User: How can a small helical binder grip a surface where hydrophobic side chains lie among charges of both signs? My target is the [ribosomal protein bS18]-alanine N-acetyltransferase from Aeromicrobium.

Target: MIRLAGTGDVDAVAHVERECFAGAAWSPGLVRAEIEGHRRTVLVDEQADSIVAYGSISVIDDVADLHRIAVLAGARRQGVARALLAELTRSARHEGASRMLLEVADDNQAAMTLYTSLGFVIISRRRRYYPDGADSLVMEAAMEPDRTEADGGA

Starting minibinder: METLEQRFEREILKLLRKLRMPPGVIPLLLVEIVDAFREYKKNKKSKKNREEVLKDLKKKLKEILKEEGVKMSEEEMEEILKEVEKFMKQ

Predicted complex (target, then binder):
Amino acid sequence: MIRLAGTGDVDAVAHVERECFAGAAWSPGLVRAEIEGHRRTVLVDEQADSIVAYGSISVIDDVADLHRIAVLAGARRQGVARALLAELTRSARHEGASRMLLEVADDNQAAMTLYTSLGFVIISRRRRYYPDGADSLVMEAAMEPDRTEADGGA
Amino acid sequence: METLEQRFEREILKLLRKLRMPPGVIPLLLVEIVDAFREYKKNKKSKKNREEVLKDLKKKLKEILKEEGVKMSEEEMEEILKEVEKFMKQ
Repeated sequence: MIRLAGTGDVDAVAHVERECFAGAAWSPGLVRAEIEGHRRTVLVDEQADSIVAYGSISVIDDVADLHRIAVLAGARRQGVARALLAELTRSARHEGASRMLLEVADDNQAAMTLYTSLGFVIISRRRRYYPDGADSLVMEAAMEPDRTEADGGA
Repeated sequence: METLEQRFEREILKLLRKLRMPPGVIPLLLVEIVDAFREYKKNKKSKKNREEVLKDLKKKLKEILKEEGVKMSEEEMEEILKEVEKFMKQ
């Protein structure tokens, strides 16, 4: 079940960070700052009373920035990242965003495949950004207007 | 209605995007910026204390940017510090 994170989720989200990013993991203090922060939305995916994934965005003006998305290895390949991004996108649209930006390493094929399938396109590149020589890519997706145009409630 | 701190957070997020900070680096910088603002507001509000907090903040931000491999000009850093100082005075 995807839901808003609360302050009680800080330690569980920090655990997801450590499992996914090891030495590059965000501290519990940074996780708390995102969960409590103005203009930030943090969602968690809770399965069987355990947080298996989370994502964080900010919305300023008409643009959402994806600050982080992480899925525990045991929950991968179950559509969790896709579902979480869909919910983050819906939240961003509700807050007035018409597009979303994210950053990804160019050698992260699984993430590239996912983001491309969701309509993200590369708009910027930093060559040899990472220590292993991979480039950093900024990708952007336009988001559909909320239901008032497409559905009409028909 | 936004509080002063909420408006501060929003304006800093907007500035970091204008400066084209990578989305994944934004939270690292923002947490230090907001902490410095809160530290100043908790203590004696004076020009001396404000200058000391800003000096410490600049050092912390430079360390983060170095660790993340992100370049920022002195002019861009001063733009951030100027915005922080603007809100400190309110």

Reply: It has to cover the nonpolar patches while leaving nearby charges paired or in water. All structures and binding effects here come from computation, not experiment.

User: The first mutant is R17K/P22N. Binder Arg17, in helix 1, pairs with target Asp65 and hydrogen-bonds to the Ile60 and Val63 backbone, while loop residue Pro22 grazes target Glu103 and Arg126. What is the expected effect on binding?

Reply: It is expected to diminish binding greatly, with no reliable pose. Lysine may not reproduce arginine's hydrogen bonds, and asparagine may loosen the loop, but neither is tested alone. The starting design remains the current lead.

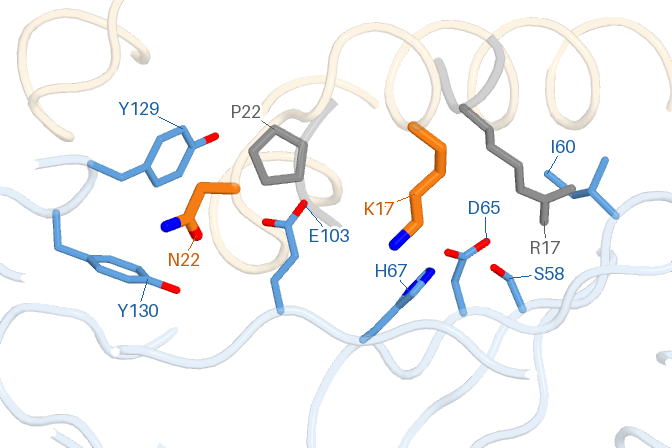
R17K/P22N near target Ile60, Asp65 and Glu103, with old side chains gray, new ones orange and target residues blue. Throughout, dashed lines are the polar contacts of just the one model drawn; the text goes by what most predictions agree on, which may be fewer bonds.

User: The binder's loop residue Val70 rests on target Tyr129. What happens to affinity with V70S?

Reply: Predicted affinity holds about steady, and the mutation is not kept. Serine still meets Tyr129, suggesting that this contact needs no hydrophobic side chain.

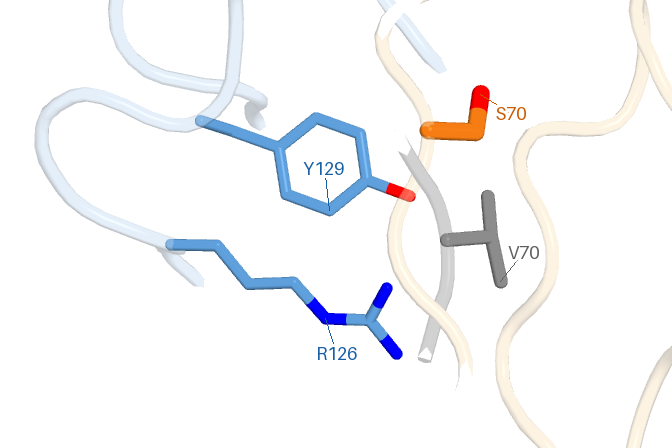
V70S beside target Arg126 and Tyr129.

User: Binder Lys14, in helix 1, lies against target Ile60. Does binding survive K14H intact?

Reply: Yes, essentially intact in the prediction. Histidine keeps that contact and hydrogen-bonds to target Asp61, without enough benefit to be retained.

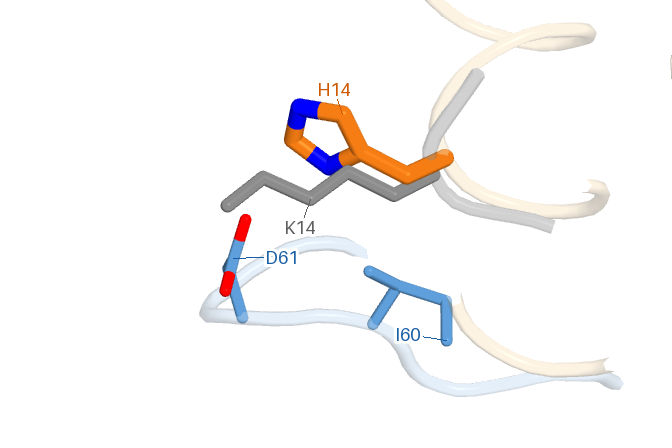
K14H beside target Ile60 and Asp61.

User: K14N/L30Y changes that lysine and binder Leu30, which brushes target Arg40 from helix 2. What effect is expected?

Reply: Binding is expected to diminish sharply. Asn14 still touches Ile60 and Tyr30 lies against Arg40, but binder Glu2 and Glu9 lose contacts with target His38. The bulky tyrosine might disturb that region, though either mutation could be responsible.

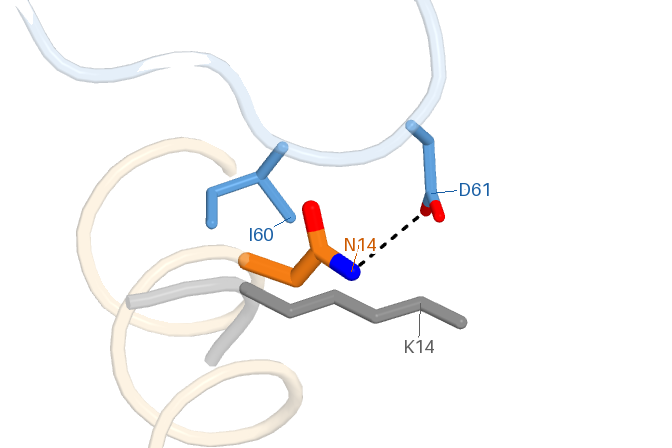
K14N beside target Ile60 and Asp61.

User: Binder Leu13, in helix 1, contacts target Arg40, Ser58 and Ile60, and loop residue Arg20 skims target Ser124 and Arg126. How does affinity respond to L13I/R20S?

Reply: Computed affinity hardly moves, so the current lead stays. Ile13 retains only Ile60, while Ser20 makes a backbone hydrogen bond to Arg126. Loss and gain may offset each other.

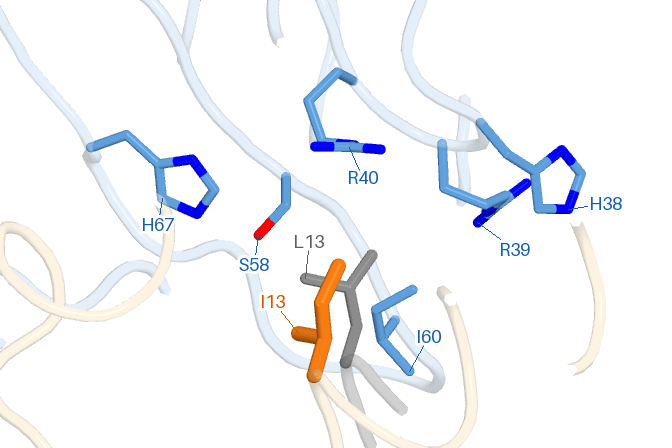
L13I near target Arg40, Ser58 and Ile60.

User: Returning to binder Lys14 on target Ile60, does binding survive K14R?

Reply: Yes, and it is predicted to improve. Arginine stays on Ile60 and adds a salt bridge to target Asp61, probably helped by its long reach and broad charged tip. This mutant becomes the current lead.

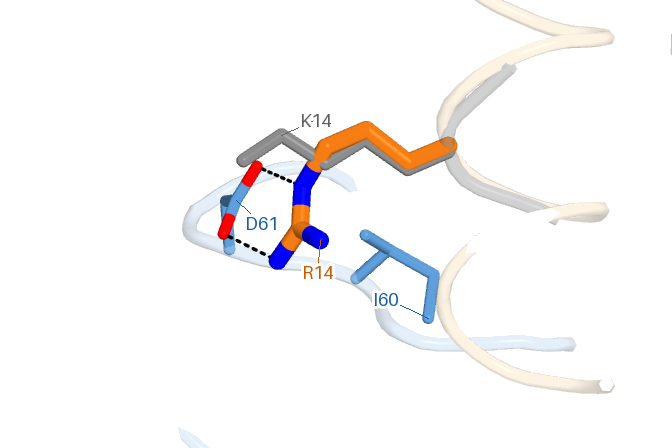
K14R beside target Ile60 and Asp61.

User: Binder Pro27, in helix 2, nestles against target Trp26, Glu34 and His67. What should I expect from P27W?

Reply: Expect greatly diminished binding. No dependable pose emerges, plausibly because the large indole cannot fit where the compact proline sits.

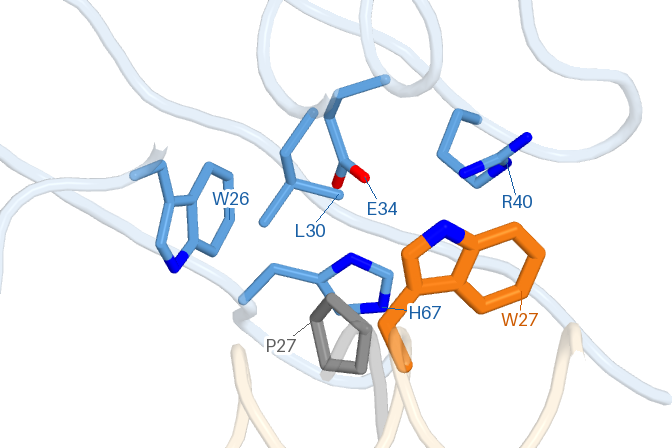
P27W among target Trp26, Glu34 and His67.

User: Binder Arg17 engages target Ile60, Val63 and Asp65, while Gly24, in helix 2, scarcely reaches target Leu66, His67 and Glu103. What happens to affinity with R17S/G24Y?

Reply: Predicted affinity rises. Ser17 hydrogen-bonds to Asp65, Tyr24 lies against Glu103, and binder Ile26 gains contact with Asp65. Tyrosine may fill space that glycine leaves empty, although the credit cannot be divided. Both mutations join K14R in the current lead.

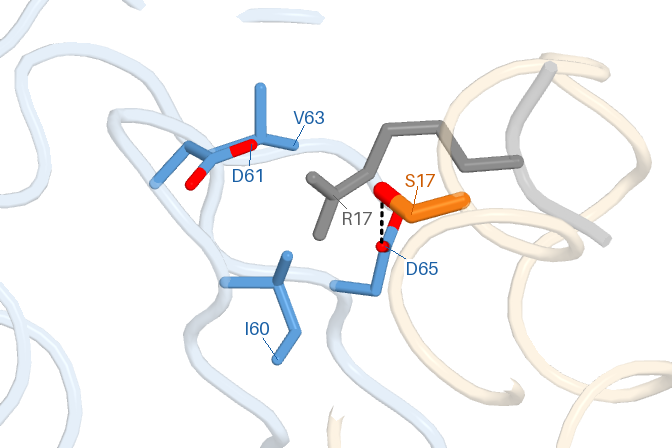
R17S near target Ile60, Val63 and Asp65.

User: In helix 1, binder Glu9 touches target His38 and pairs with Arg40, and Leu13 now contacts target Arg39, Ser58 and Ile60. Does binding withstand E9F/L13P?

Reply: No, modelled binding weakens severely, leaving no trustworthy pose. Phenylalanine cannot form the salt bridge, and proline tends to break a helix from within. Either could explain the loss.

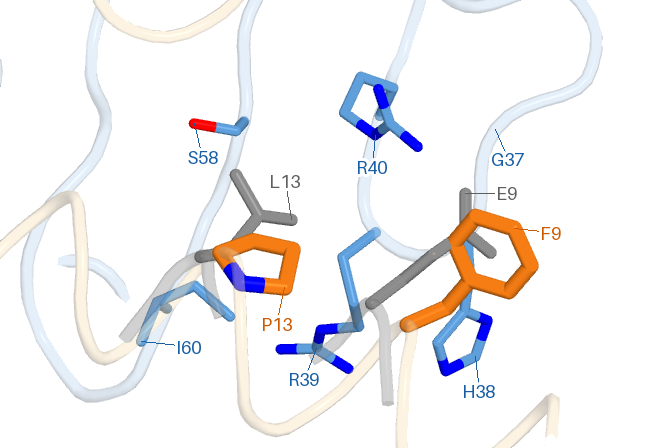
E9F/L13P laid onto the earlier pose, near target His38, Arg40 and Ile60.

User: Binder Gln6, also in helix 1, leans on target His38. What is the expected effect of Q6R?

Reply: It is expected to diminish binding greatly, and the binder's placement becomes uncertain. A longer, positive side chain may fit poorly beside target His38 and Arg39.

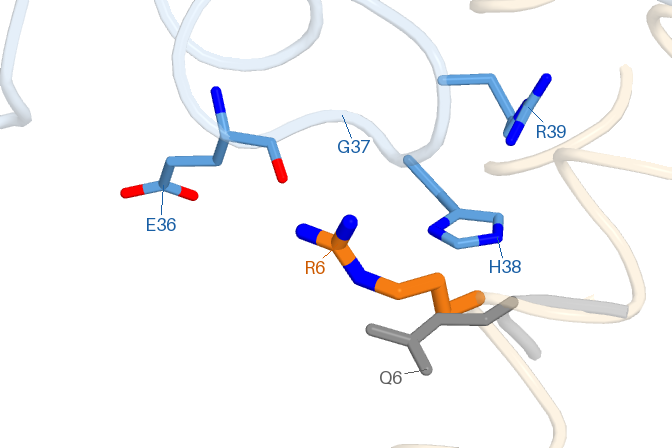
Q6R laid onto the earlier pose, near target His38 and Arg39.

User: Binder Arg14 contacts target Ile60 and Asp61, and Pro27 meets target Trp26, Glu34 and His67. Where does affinity go with R14I/P27T?

Reply: Predicted affinity falls. The binder adopts a different pose, where Ile14 has no lasting contact and Thr27 touches target Ile60 and Val63 and hydrogen-bonds to Asp65. Losing the salt bridge, the proline's fit or both may undo the original arrangement.

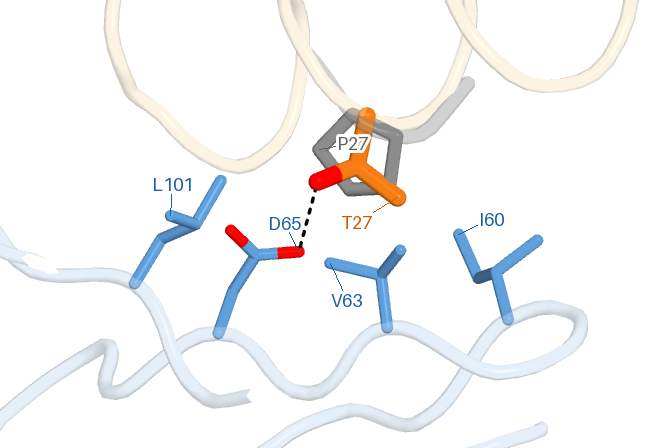
P27T near target Ile60, Val63 and Asp65, with the old binder laid onto the new pose.

User: Binder Gly69, in a loop, just reaches target Tyr129. Does binding come through G69K intact?

Reply: Yes, predicted binding is about the same. Lysine also only grazes Tyr129, apparently adding little, and is not carried forward.

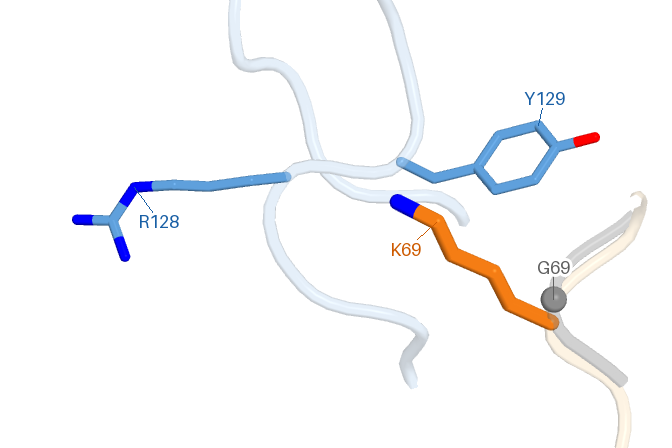
G69K beside target Arg128 and Tyr129.

User: Binder Glu9 contacts target His38 and Arg40, and Ser17 hydrogen-bonds to target Asp65. What is E9D/S17R expected to do?

Reply: It is expected to weaken binding substantially. Asp9 keeps the Arg40 salt bridge but leaves His38, while Arg17 regains Ile60, Val63 and its pairing with Asp65. Binder Leu13, Pro22 and Pro23 each lose a contact as others form elsewhere. Aspartate may be too short, but these mixed changes do not clearly explain so large a drop.

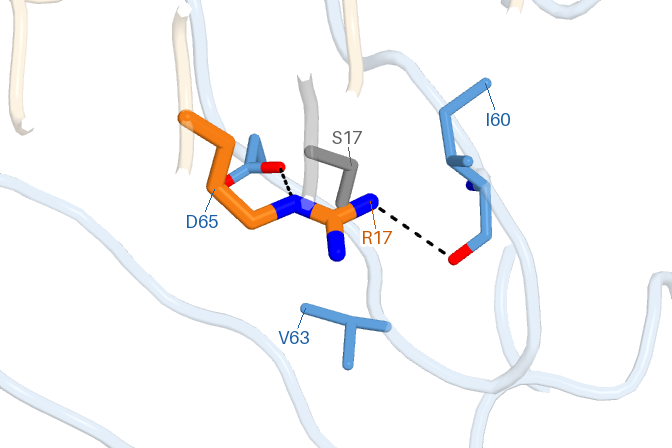
S17R beside target Ile60, Val63 and Asp65.

User: What happens to affinity when Q6Y replaces the binder glutamine resting on target His38?

Reply: Computed affinity falls steeply, with no convincing pose. Since neutral tyrosine and charged arginine both fare badly, size or shape seems a likelier cause than charge alone.

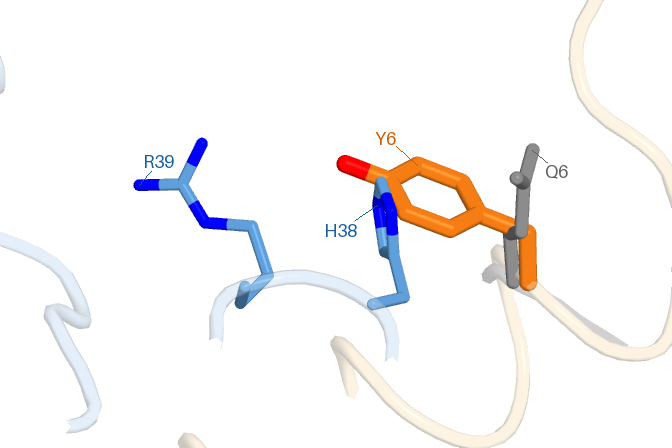
Q6Y laid onto the earlier pose, beside target His38 and Arg39.

User: Binder Pro23, early in helix 2, sits against target Asp65, Leu101, Leu102 and Glu103. Does binding survive P23E?

Reply: No, it is predicted to weaken drastically, and no clear pose is found. Glutamate probably brings negative charge too near two target carboxylates while sacrificing the ring's fit against the leucines.

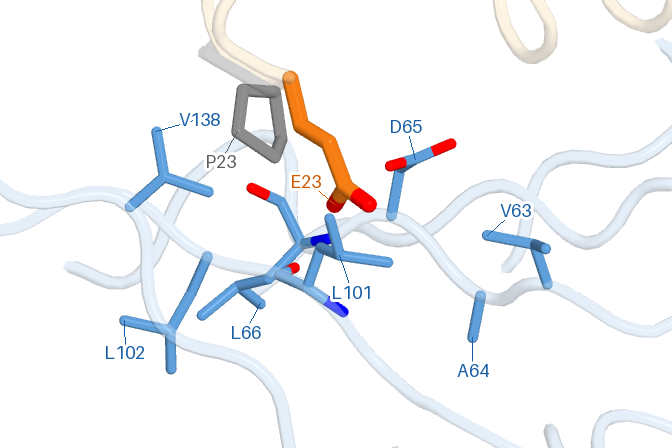
P23E laid onto the earlier pose, near target Asp65, Leu101 and Leu102.

User: Binder Arg10, in helix 1, lightly touches target His38, Arg39 and Ile60, and Pro27 adjoins target Trp26, Glu34 and His67. What effect is expected from R10W/P27L?

Reply: Binding is expected to diminish greatly. Trp10 meets Arg39, and Leu27 meets target Trp26, Leu30 and Glu34. However, the pose shifts, separating binder Leu13 from Ser58 and Ile60 and breaking the Ser17 hydrogen bond to Asp65. Either bulky replacement may lever helix 1 out of position.

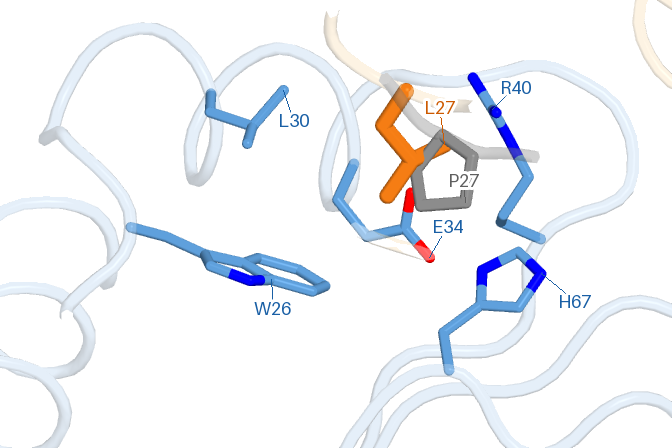
P27L among target Trp26, Leu30, Glu34 and His67.

User: Which design is best overall, and what does this target want from a binder?

Reply: The best is K14R/R17S/G24Y, predicted to bind far better than the start, with a confidently modelled interface.

Final sequence: METLEQRFEREILRLLSKLRMPPYVIPLLLVEIVDAFREYKKNKKSKKNREEVLKDLKKKLKEILKEEGVKMSEEEMEEILKEVEKFMKQ

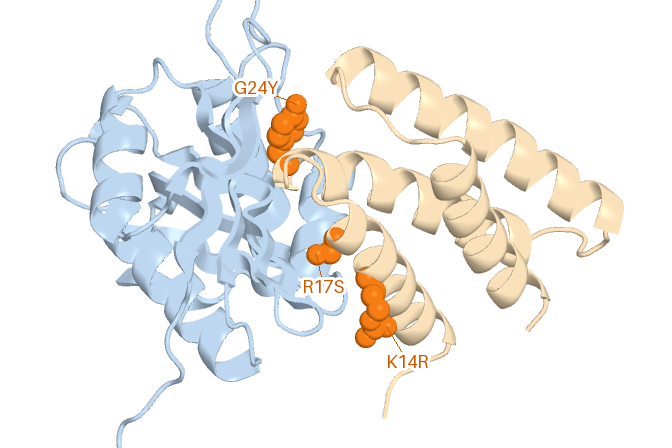
The whole final complex, with the target pale blue, the binder pale orange and side chains that differ from the start as orange spheres.

The predictions favor an interface carried mainly by two binder helices. On helix 1, the clearest preferences are Arg14, spanning target Ile60 and Asp61, and a modestly sized Gln6 against target His38. Paired mutations also suggest keeping acidic Glu9 for target Arg40 and a helix-compatible aliphatic residue at position 13.

On helix 2, they favor compact prolines at positions 23 and 27, plus aromatic Tyr24 against target Glu103 in combination with small, polar Ser17 on helix 1. Binder loop positions 69 and 70 appear more tolerant. The predictions argue against extra bulk at binder positions 6 and 27, negative charge at 23 and, less certainly, proline within helix 1.